# Shaping an antibody against 2-amino-3-ketobutyrate coenzyme A ligase

The binder covers a surface where the two ends of the target chain meet: part of the first helix, the last helical stretch and a short C-terminal tail. The target is 2-amino-3-ketobutyrate coenzyme A ligase from Oceanospirillales, possibly just one domain of it, and the binder is an antibody Fv. All structures and binding effects here are model predictions, so experiments could show something different.

Target sequence: MSELQDQLEALEKAIEDAEAEKRAFVKENPNGTGDKKERVRLYGKVEGARKALRDFKRANPQLL

Starting Fv: VH: QVQLQQSGPRLVRPSQTLSLTCAISGDSSSTDVIVDSWIRQSPSRGLEWLGRTYYQGRWINEYAVSVKSRITVNPDTSRNQFTLQLNSVTPEDTALYYCARGILDEDGDLKAYWGQGTLVTVSS VL: QSALTQPASVSGSPGQSITISCTGTSSGGVLIGFVTWYQQHPDKAPKVLLYYVKIRLSGVSSRFSGSKSGNTASLTISGLQAEDQADYHCSSVTNNNVLVFGGGTKLTVL

The predicted pose of the binder on its target:
């Protein structure tokens, strides 16, 4: 049970960290400026982190 | 649109089996993760989770320790129903019984639906 | 005694914030896991507000928030409204995927 709680917290932190990194990039590179490969990587990292949380919830439905 | 309709007896004698049915109407997606549960409530003990059933590659049943030796929760997917059987009841099993369905969609969003409750009295 | 301890009652005035605690019992060694919060009005079934400690169900006001510190989970209701007057329950998943409930908290809005 504590392993699942730790996993949830790590997944939530991964989302927060990825979003913060993306926000910093966007702030420094407004209006679509900046390195295109880095932009794709950062947006993909956010999407991947969010998907990981969705998958975790669906694998652990024992809430009721 | 999802509705849970409970049915079953309201009076059961000690030592008998309490059987309740929860019938579900309304649409859900074939990709939803569905968990079906029974919960009861009494003034003296408050809310008590009894058990659940759900499918993840196989049917999984999990039961509260206090009733594990007497309880069965069964899915009936062909009728979109699930049932509770509680054997060898005593007056301590007198309670308002709820069924509940949790639905996790493809996005991981939870919706929860409850039956209106069935007050079951266990008495001589 | 319940595996999870909640205060029996809490009160607040409209517009205020209140917090309801849910603690695993230290004497029983109960460690809370994934906590779910429920609202129950008189003569109605419970309604799930939050799951996984702090994730709100769709349609639940952002005035309801959840947190966990140590073996205590908390439900906070900000901007109290008359319709918030209800019973509030917590549940937690334990070691065997079993759910246990707290004793419930009656919230009065004065």
């Amino acid at each position: 049970m504590s392993e699942l709680q730790d996993q949830l917290e790590a997944l939530e932190k991964a989302i927060e960290d990825a979003e913060a990194e993306k926000r910093a990039f966007v702030k420094e590179n407004p209006n679509g400026t900046g390195d295109k490969k880095e932009r794709v990587r950062l947006y993909g990292k956010v999407e991947g982190a969010r998907k990981a949380l969705r998958d975790f919830k669906r694998a652990n439905p024992q809430l009721l | 649109q999802v509705q849970l309709q409970q049915s079953g007896p309201r009076l059961v004698r000690p030592s008998q089996t309490l059987s309740l049915t929860c019938a579900i109407s309304g649409d859900s997606s074939s990709t939803d993760v569905i968990v079906d549960s029974w919960i009861r409530q009494s003034p003296s003990r408050g809310l008590e989770w009894l058990g659940r059933t759900y499918y993840q590659g196989r049917w999984i049943n999990e039961y509260a320790v206090s009733v594990k030796s007497r309880i069965t929760v069964n899915p009936d997917t062909s009728r979109n129903q699930f049932t509770l059987q509680l054997n060898s009841v005593t007056p301590e099993d007198t309670a308002l019984y709820y069924c509940a369905r949790g639905i996790l969609d493809e996005d991981g969003d939870l919706k929860a639906y409850w039956g209106q409750g069935t007050l079951v009295t266990v008495s001589s | 005694q319940s595996a999870l301890t909640q205060p029996a009652s809490v009160s607040g005035s409209p517009g205020q914030s209140i917090t309801i605690s849910c603690t695993g019992t230290s004497s029983g060694g109960v460690l809370i896991g994934f906590v779910t919060w429920y609202q129950q009005h008189p003569d109605k079934a419970p309604k799930v507000l939050l799951y996984y400690v702090k994730i709100r169900l769709s349609g639940v006001s952002s005035r309801f928030s959840g947190s966990k510190s140590g073996n205590t989970a908390s439900l906070t209701i900000s901007g109290l409204q008359a319709e918030d007057q209800a019973d509030y329950h917590c549940s937690s998943v334990t070691n065997n995927n079993v759910l246990v409930f707290g004793g419930g908290t009656k919230l009065t809005v004065l």

Binder residues carry HC (heavy chain) or LC (light chain), and unprefixed residues belong to the target. Numbering runs sequentially along each chain, not by an antibody scheme.

At the start, the HC loops mainly cover Arg58, Pro61, Gln62 and Leu64, while LC aromatic rings meet Leu4, Leu8, Phe56, Lys57 and Leu63. Each design is made from and compared with the best so far, called the working design.

## Design 1

HC Val35 to Pro, HC Asp105 to Thr and LC Thr36 to Ser leave predicted affinity about the same. In CDR-H1, the proline rests against Leu64 where valine met Pro61. The backbone hydrogen bond at HC position 105 moves from Arg58 to Arg54, and LC Ser36 bonds to the Gln62 backbone. HC Asp32 gains salt bridges to both arginines, but its neighbors lose contacts, so gains and losses may cancel. The starting Fv remains the working design.

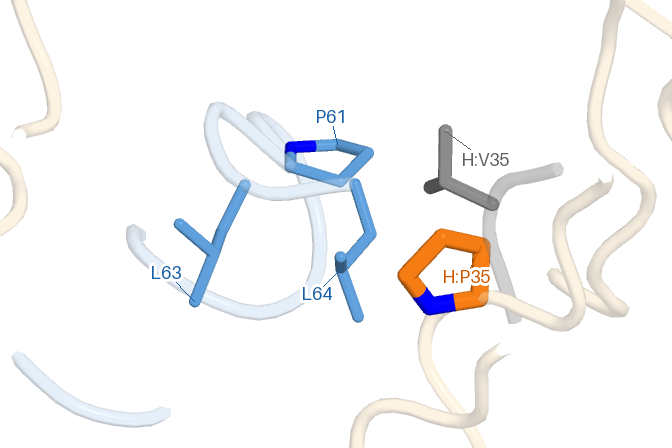
HC Val35 to Pro near Pro61, Leu63 and Leu64, with the old side chain gray, the new one orange and target residues blue. The close-ups each come from a single predicted structure, whose polar contacts are dashed; the text follows the consensus of the predictions, so the two can differ.

## Design 2

With LC Thr94 to Ile and LC Asn97 to Thr, the calculation shows no real preference. Neither new CDR-L3 residue holds a lasting contact, and the hydrogen bond from LC Asn97 to Gln62 disappears. That bond therefore seems dispensable. Neither replacement is kept.

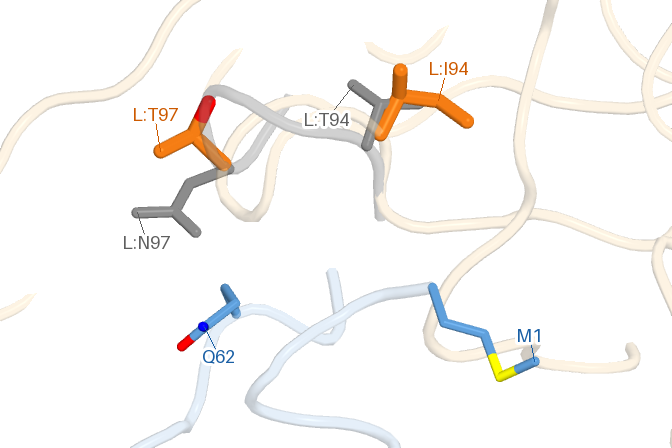
LC Asn97 to Thr and LC Thr94 to Ile, with Met1 and Gln62.

## Design 3

HC Glu106 to Ser, LC Gly33 to Ala and LC Ile55 to Ser come together, and predicted affinity rises. In CDR-L1, glycine only grazes Gln5, whereas alanine lies against it and hydrogen-bonds to it through the binder backbone, as neighboring LC Ile32 now does too. Alanine adds a methyl group and restricts backbone freedom, which may settle the loop on the first helix.

Both serines remain peripheral, and some hydrogen bonds elsewhere are lost. No replacement can take sole credit, and all three enter the working design.

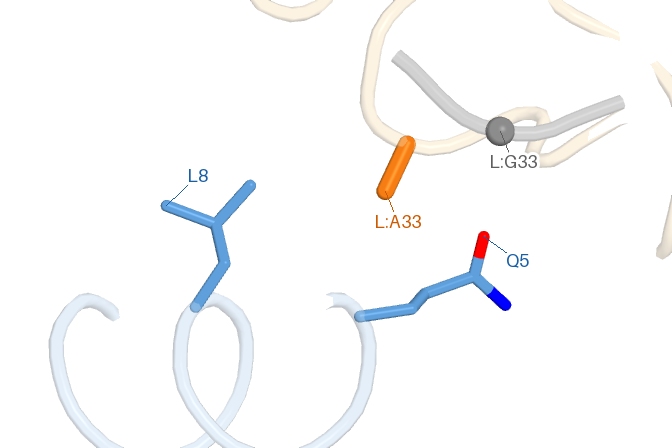
LC Gly33 to Ala beside Gln5 and Leu8, with the old binder overlaid on the new pose.

## Design 4

The pair HC Leu104 to Gln and LC Phe34 to Leu is disfavored by the calculation. In CDR-H3, glutamine keeps the backbone bond to Arg58 but gives up leucine's packing with Arg58 and Leu64. In CDR-L1, the phenyl ring spans Leu4, Gln5, Leu8, Phe56 and Leu63, while the smaller leucine merely brushes Gln5 and Leu8. Either loss of nonpolar contact could be responsible, and both replacements are dropped.

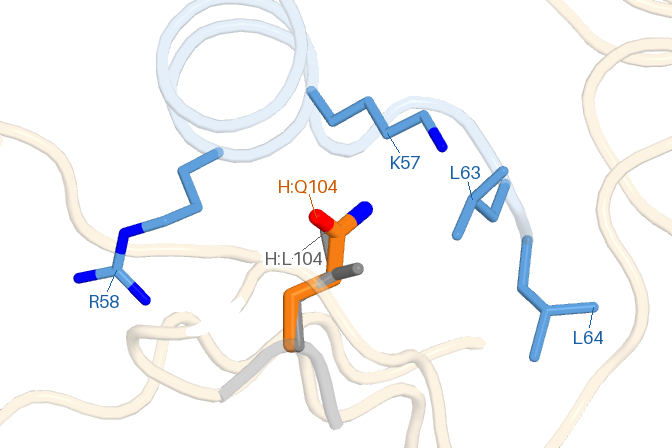
HC Leu104 to Gln among Lys57, Arg58, Leu63 and Leu64.

## Design 5

HC Ser106 to Glu and LC Ala33 to Gly restore two starting residues, and predicted affinity falls. HC position 106 stays marginal either way, but CDR-L1 loses its backbone bonds to Gln5. This supports a role for the alanine, although the two reversions are not separated. The working design keeps HC Ser106 and LC Ala33.

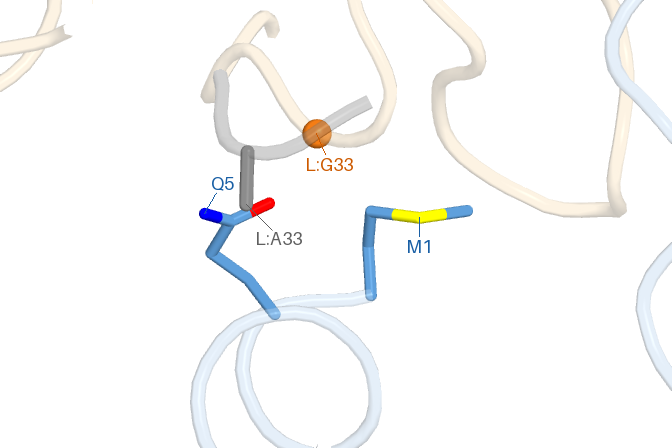
LC Ala33 to Gly near Met1 and Gln5, with the old binder overlaid on the new pose.

## Design 6

After HC Thr31 to Tyr, HC Leu110 to Ile and LC Leu31 to Arg, predicted affinity hardly moves. The tyrosine loses threonine's backbone bond to Arg58, and CDR-H3 also loses bonds to that residue. Isoleucine preserves the nonpolar contact with Leu64, and LC Arg31 lies along Gln5. New contacts may offset the losses, and the working design stands.

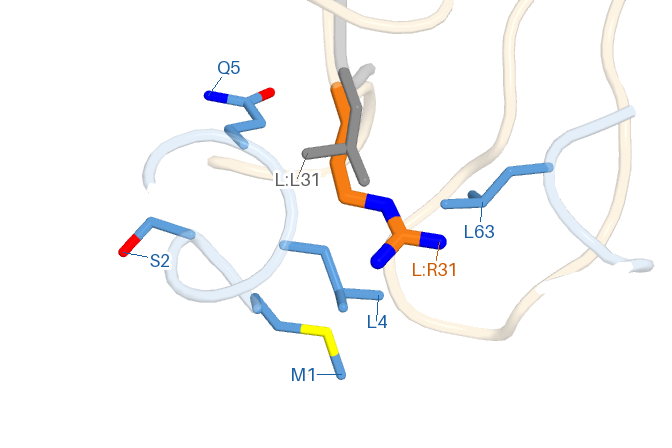
LC Leu31 to Arg near Met1, Ser2, Leu4 and Gln5.

## Design 7

The combination of HC Arg58 to Lys and LC Leu99 to Arg is favored by the calculation. HC position 58, in CDR-H2, has no persistent target contact with either side chain. In CDR-L3, leucine simply rests against Leu64, whereas arginine hydrogen-bonds to the backbone of Leu63 and Leu64.

A positive guanidinium group suits the exposed oxygens at a chain's end. It is the likelier source of the gain, though not tested alone, and HC Arg52 meanwhile loses its own bond to Leu64. Both replacements join the working design.

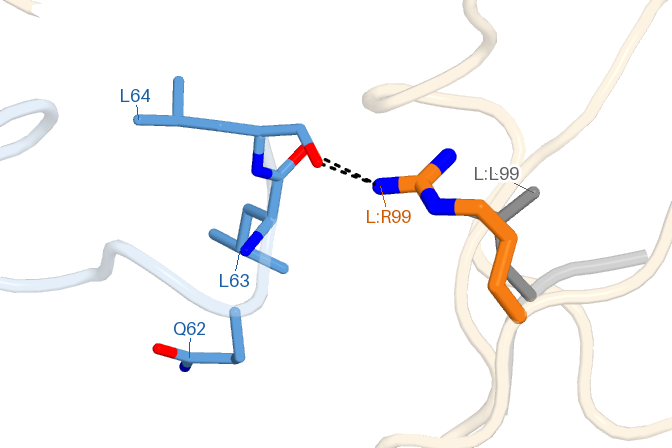
LC Leu99 to Arg beside Gln62, Leu63 and Leu64.

## Design 8

HC Tyr54 to Thr with LC Phe34 to Met lowers predicted affinity. In CDR-H2, tyrosine covers Pro61 and Gln62, but the short threonine reaches only Pro61. Methionine retains much of the phenylalanine footprint yet misses Phe56. Losing either broad ring may be costly, and both are retained in the working design.

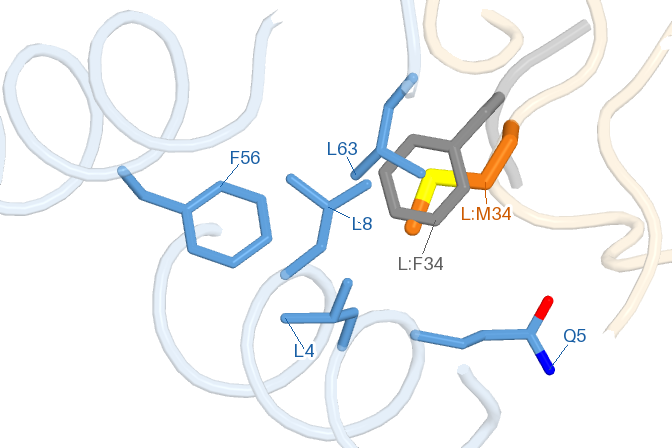
LC Phe34 to Met among Leu4, Gln5, Leu8, Phe56 and Leu63.

## Design 9

HC Asp107 to Trp and LC Tyr51 to Asp are roughly neutral in the calculation. The tryptophan, like the aspartate before it, only skims Arg54. At LC position 51, in the framework, aspartate loses tyrosine's hydrogen bond and packing with Lys57, and forms no salt bridge in return. New contacts from HC Val35 and HC Leu110 to Leu64 may compensate. Nothing is carried forward.

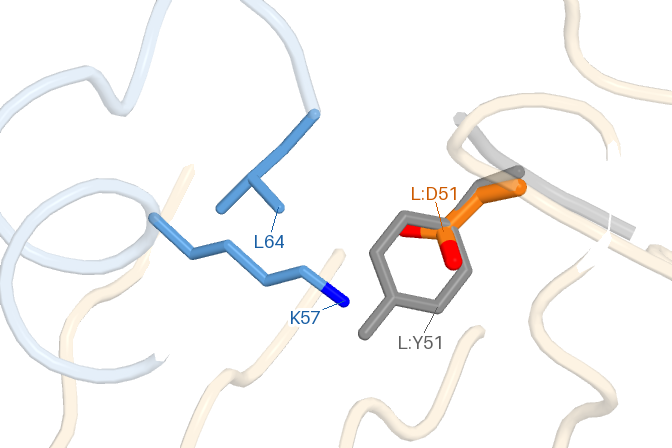
LC Tyr51 to Asp near Lys57 and Leu64.

## Design 10

With LC Lys54 to Asn and LC Arg99 to Phe, predicted affinity falls sharply. The CDR-L2 lysine has only a glancing contact with Glu12 to lose. Phenylalanine lies against Gln62, Leu63 and Leu64, but its ring cannot supply arginine's hydrogen bonds, and HC Arg52 and HC Tyr54 let go of Gln62. Packing seems a poor substitute for polar recognition of the tail. The pair is discarded.

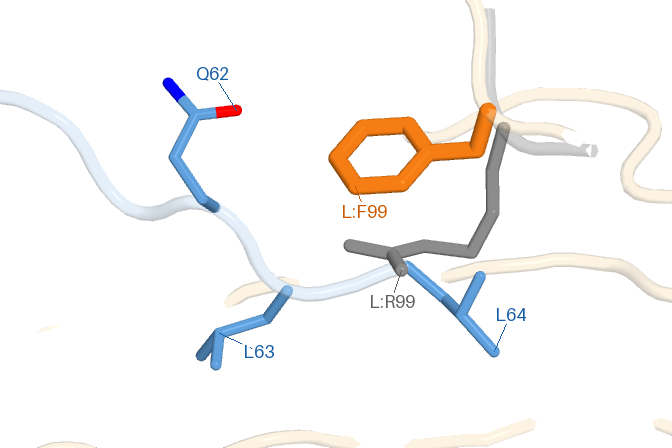
LC Arg99 to Phe beside Gln62, Leu63 and Leu64.

## Design 11

HC Gln56 to Ile, LC Ser55 to Lys and LC Val93 to Ala leave predicted affinity essentially level. Isoleucine trades a bond to the Ala59 backbone for contact with Pro61, and alanine meets Met1 where valine met Leu63. The lysine forms a salt bridge with Glu12 but also approaches Lys57, so repulsion may cancel the attraction. The working design is unchanged.

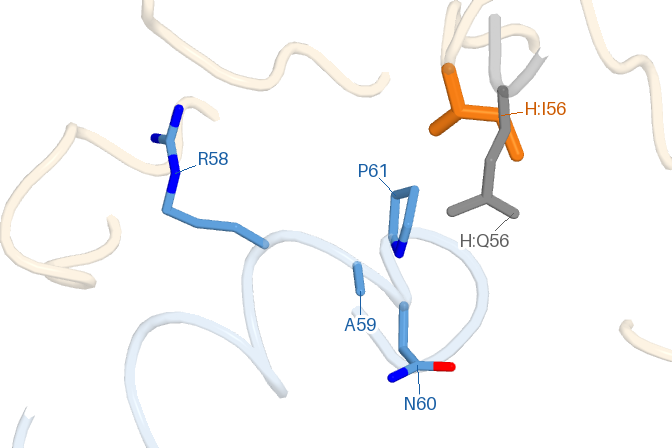
HC Gln56 to Ile near Arg58, Ala59, Asn60 and Pro61.

## Design 12

Together, HC Thr31 to Asp, HC Val33 to Tyr and HC Tyr54 to Ile are disfavored by the calculation. Aspartate preserves the backbone bond to Arg58, but HC Tyr33 loses valine's contact with Pro61. Isoleucine still meets Pro61 and Gln62, although HC Arg52 loses its bond to the Gln62 backbone and LC Asn97 loses contact with that residue. A looser fit around this segment is a plausible cause, and the set is dropped.

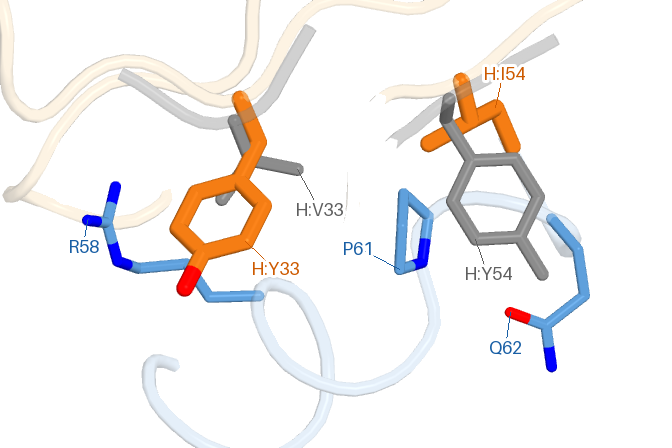
HC Tyr54 to Ile and HC Val33 to Tyr, with Arg58, Pro61 and Gln62.

## Design 13

HC Val33 to Ile and LC Tyr51 to Asn make little difference to predicted affinity. Isoleucine, branched like valine, maintains contact with Arg58 and Pro61. Asparagine gives up Lys57, while HC Val35 and HC Leu110 again close on Leu64. As in design 9, the framework tyrosine appears replaceable, but neither change is adopted.

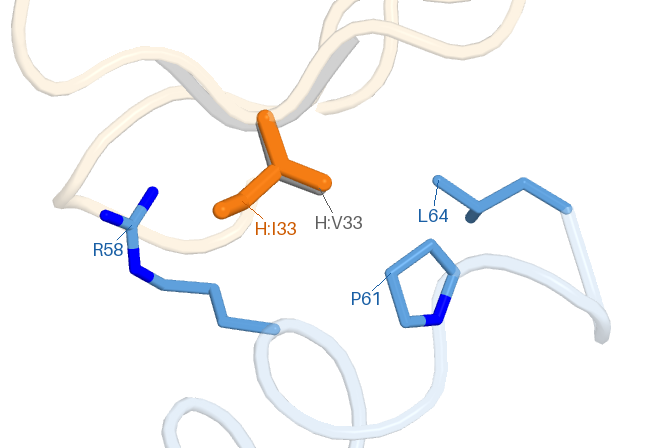
HC Val33 to Ile near Arg58, Pro61 and Leu64.

## Design 14

HC Tyr54 to Arg, LC Phe34 to Glu and LC Tyr51 to Phe produce a steep fall in predicted affinity. The arginine still covers Pro61 and Gln62, and LC Phe51 keeps its packing while losing the hydrogen bond to Lys57. Glutamate retains only Leu63 from the broad patch under LC Phe34, and LC Tyr52 parts from Phe56. A charge on this nonpolar surface is probably the main cost, though it is not isolated. All three are set aside.

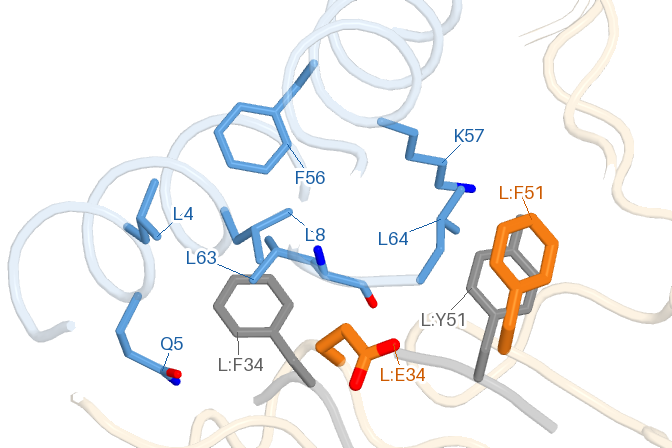
LC Phe34 to Glu and LC Tyr51 to Phe, with Leu4, Leu8, Phe56, Lys57 and Leu63.

## Design 15

When LC Leu31 to Ile accompanies LC Arg99 to Trp, predicted affinity falls. Tryptophan bonds to the Gln62 backbone and lies against Leu63 and Leu64, but lacks arginine's bonds to them. Isoleucine meets Met1 instead of Ser2, and the CDR-L1 backbone bonds to Gln5 vanish. Either region could explain the decline, and the working design stays.

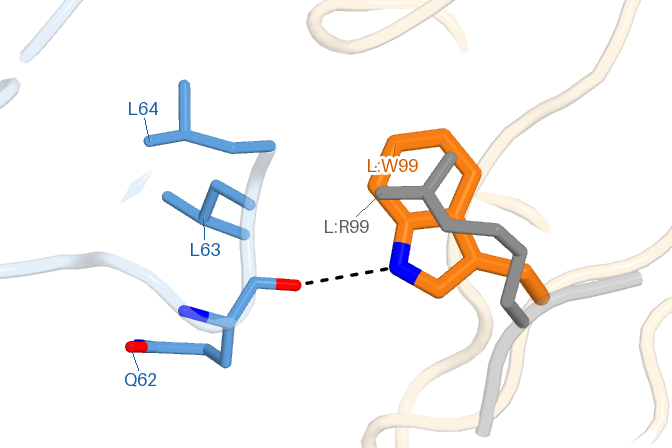
LC Arg99 to Trp beside Gln62, Leu63 and Leu64.

## Design 16

The set LC Leu31 to His, LC Phe34 to Thr and LC Val93 to Tyr is disfavored by the calculation. Histidine keeps the contacts with Ser2 and Gln5, and tyrosine reaches Gln62 as well as Leu63. Threonine, however, holds only Leu63, and LC Tyr52 again loses Phe56. Poorer coverage of the nonpolar patch likely outweighs the additions, and none is kept.

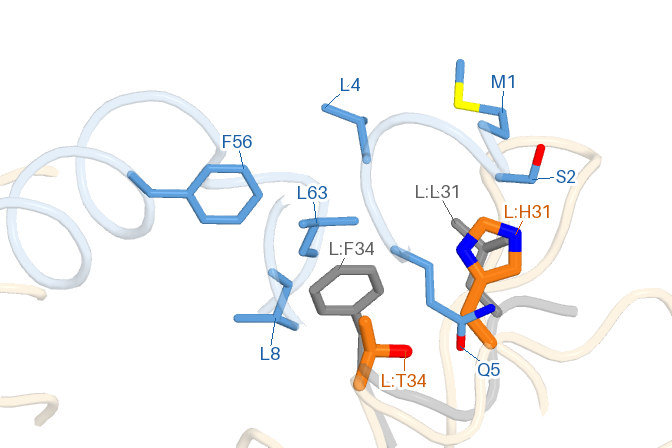
LC Phe34 to Thr and LC Leu31 to His, with Ser2, Leu4, Gln5, Leu8, Phe56 and Leu63.

## What this target wants

The best overall is design 7, which has a confidently modelled interface and is strongly favored over the start by the calculation. It carries HC Arg58 to Lys, HC Glu106 to Ser, LC Gly33 to Ala, LC Ile55 to Ser and LC Leu99 to Arg.

Final Fv: VH: QVQLQQSGPRLVRPSQTLSLTCAISGDSSSTDVIVDSWIRQSPSRGLEWLGRTYYQGKWINEYAVSVKSRITVNPDTSRNQFTLQLNSVTPEDTALYYCARGILDSDGDLKAYWGQGTLVTVSS VL: QSALTQPASVSGSPGQSITISCTGTSSGGVLIAFVTWYQQHPDKAPKVLLYYVKSRLSGVSSRFSGSKSGNTASLTISGLQAEDQADYHCSSVTNNNVRVFGGGTKLTVL

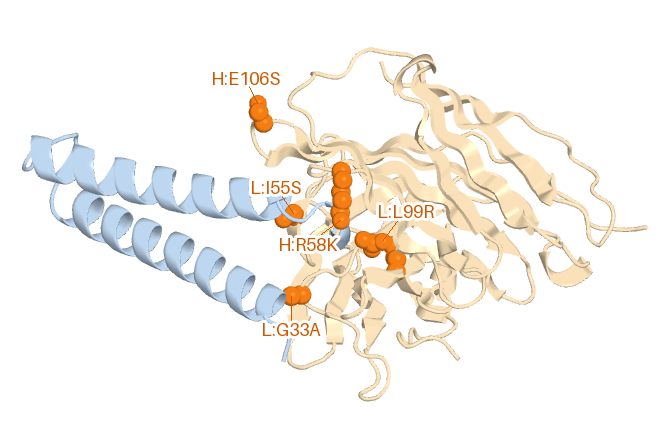
The final complex, with the target pale blue, the binder pale orange and side chains that differ from the start as orange spheres.

Because replacements come in groups, preferences at single positions are inferences. The predictions favor arginine at LC position 99 to bond with the tail backbone, phenylalanine at LC position 34 to bridge Leu4, Leu8, Phe56 and Leu63, and alanine at LC position 33 beside Gln5. They also favor keeping aromatic HC Tyr54 over Pro61 and Gln62, a compact branched side chain at HC position 33, and nonpolar HC Leu104 against Arg58 and Leu64. LC Tyr52 makes broad contact but is never varied, while LC positions 51 and 97 appear tolerant.

The predictions argue against aromatic rings at LC position 99, glycine at LC position 33, and smaller, polar or especially acidic side chains at LC position 34. Overall, they favor a binder that covers the nonpolar patch with rings and offers hydrogen-bond donors to the end of the target chain.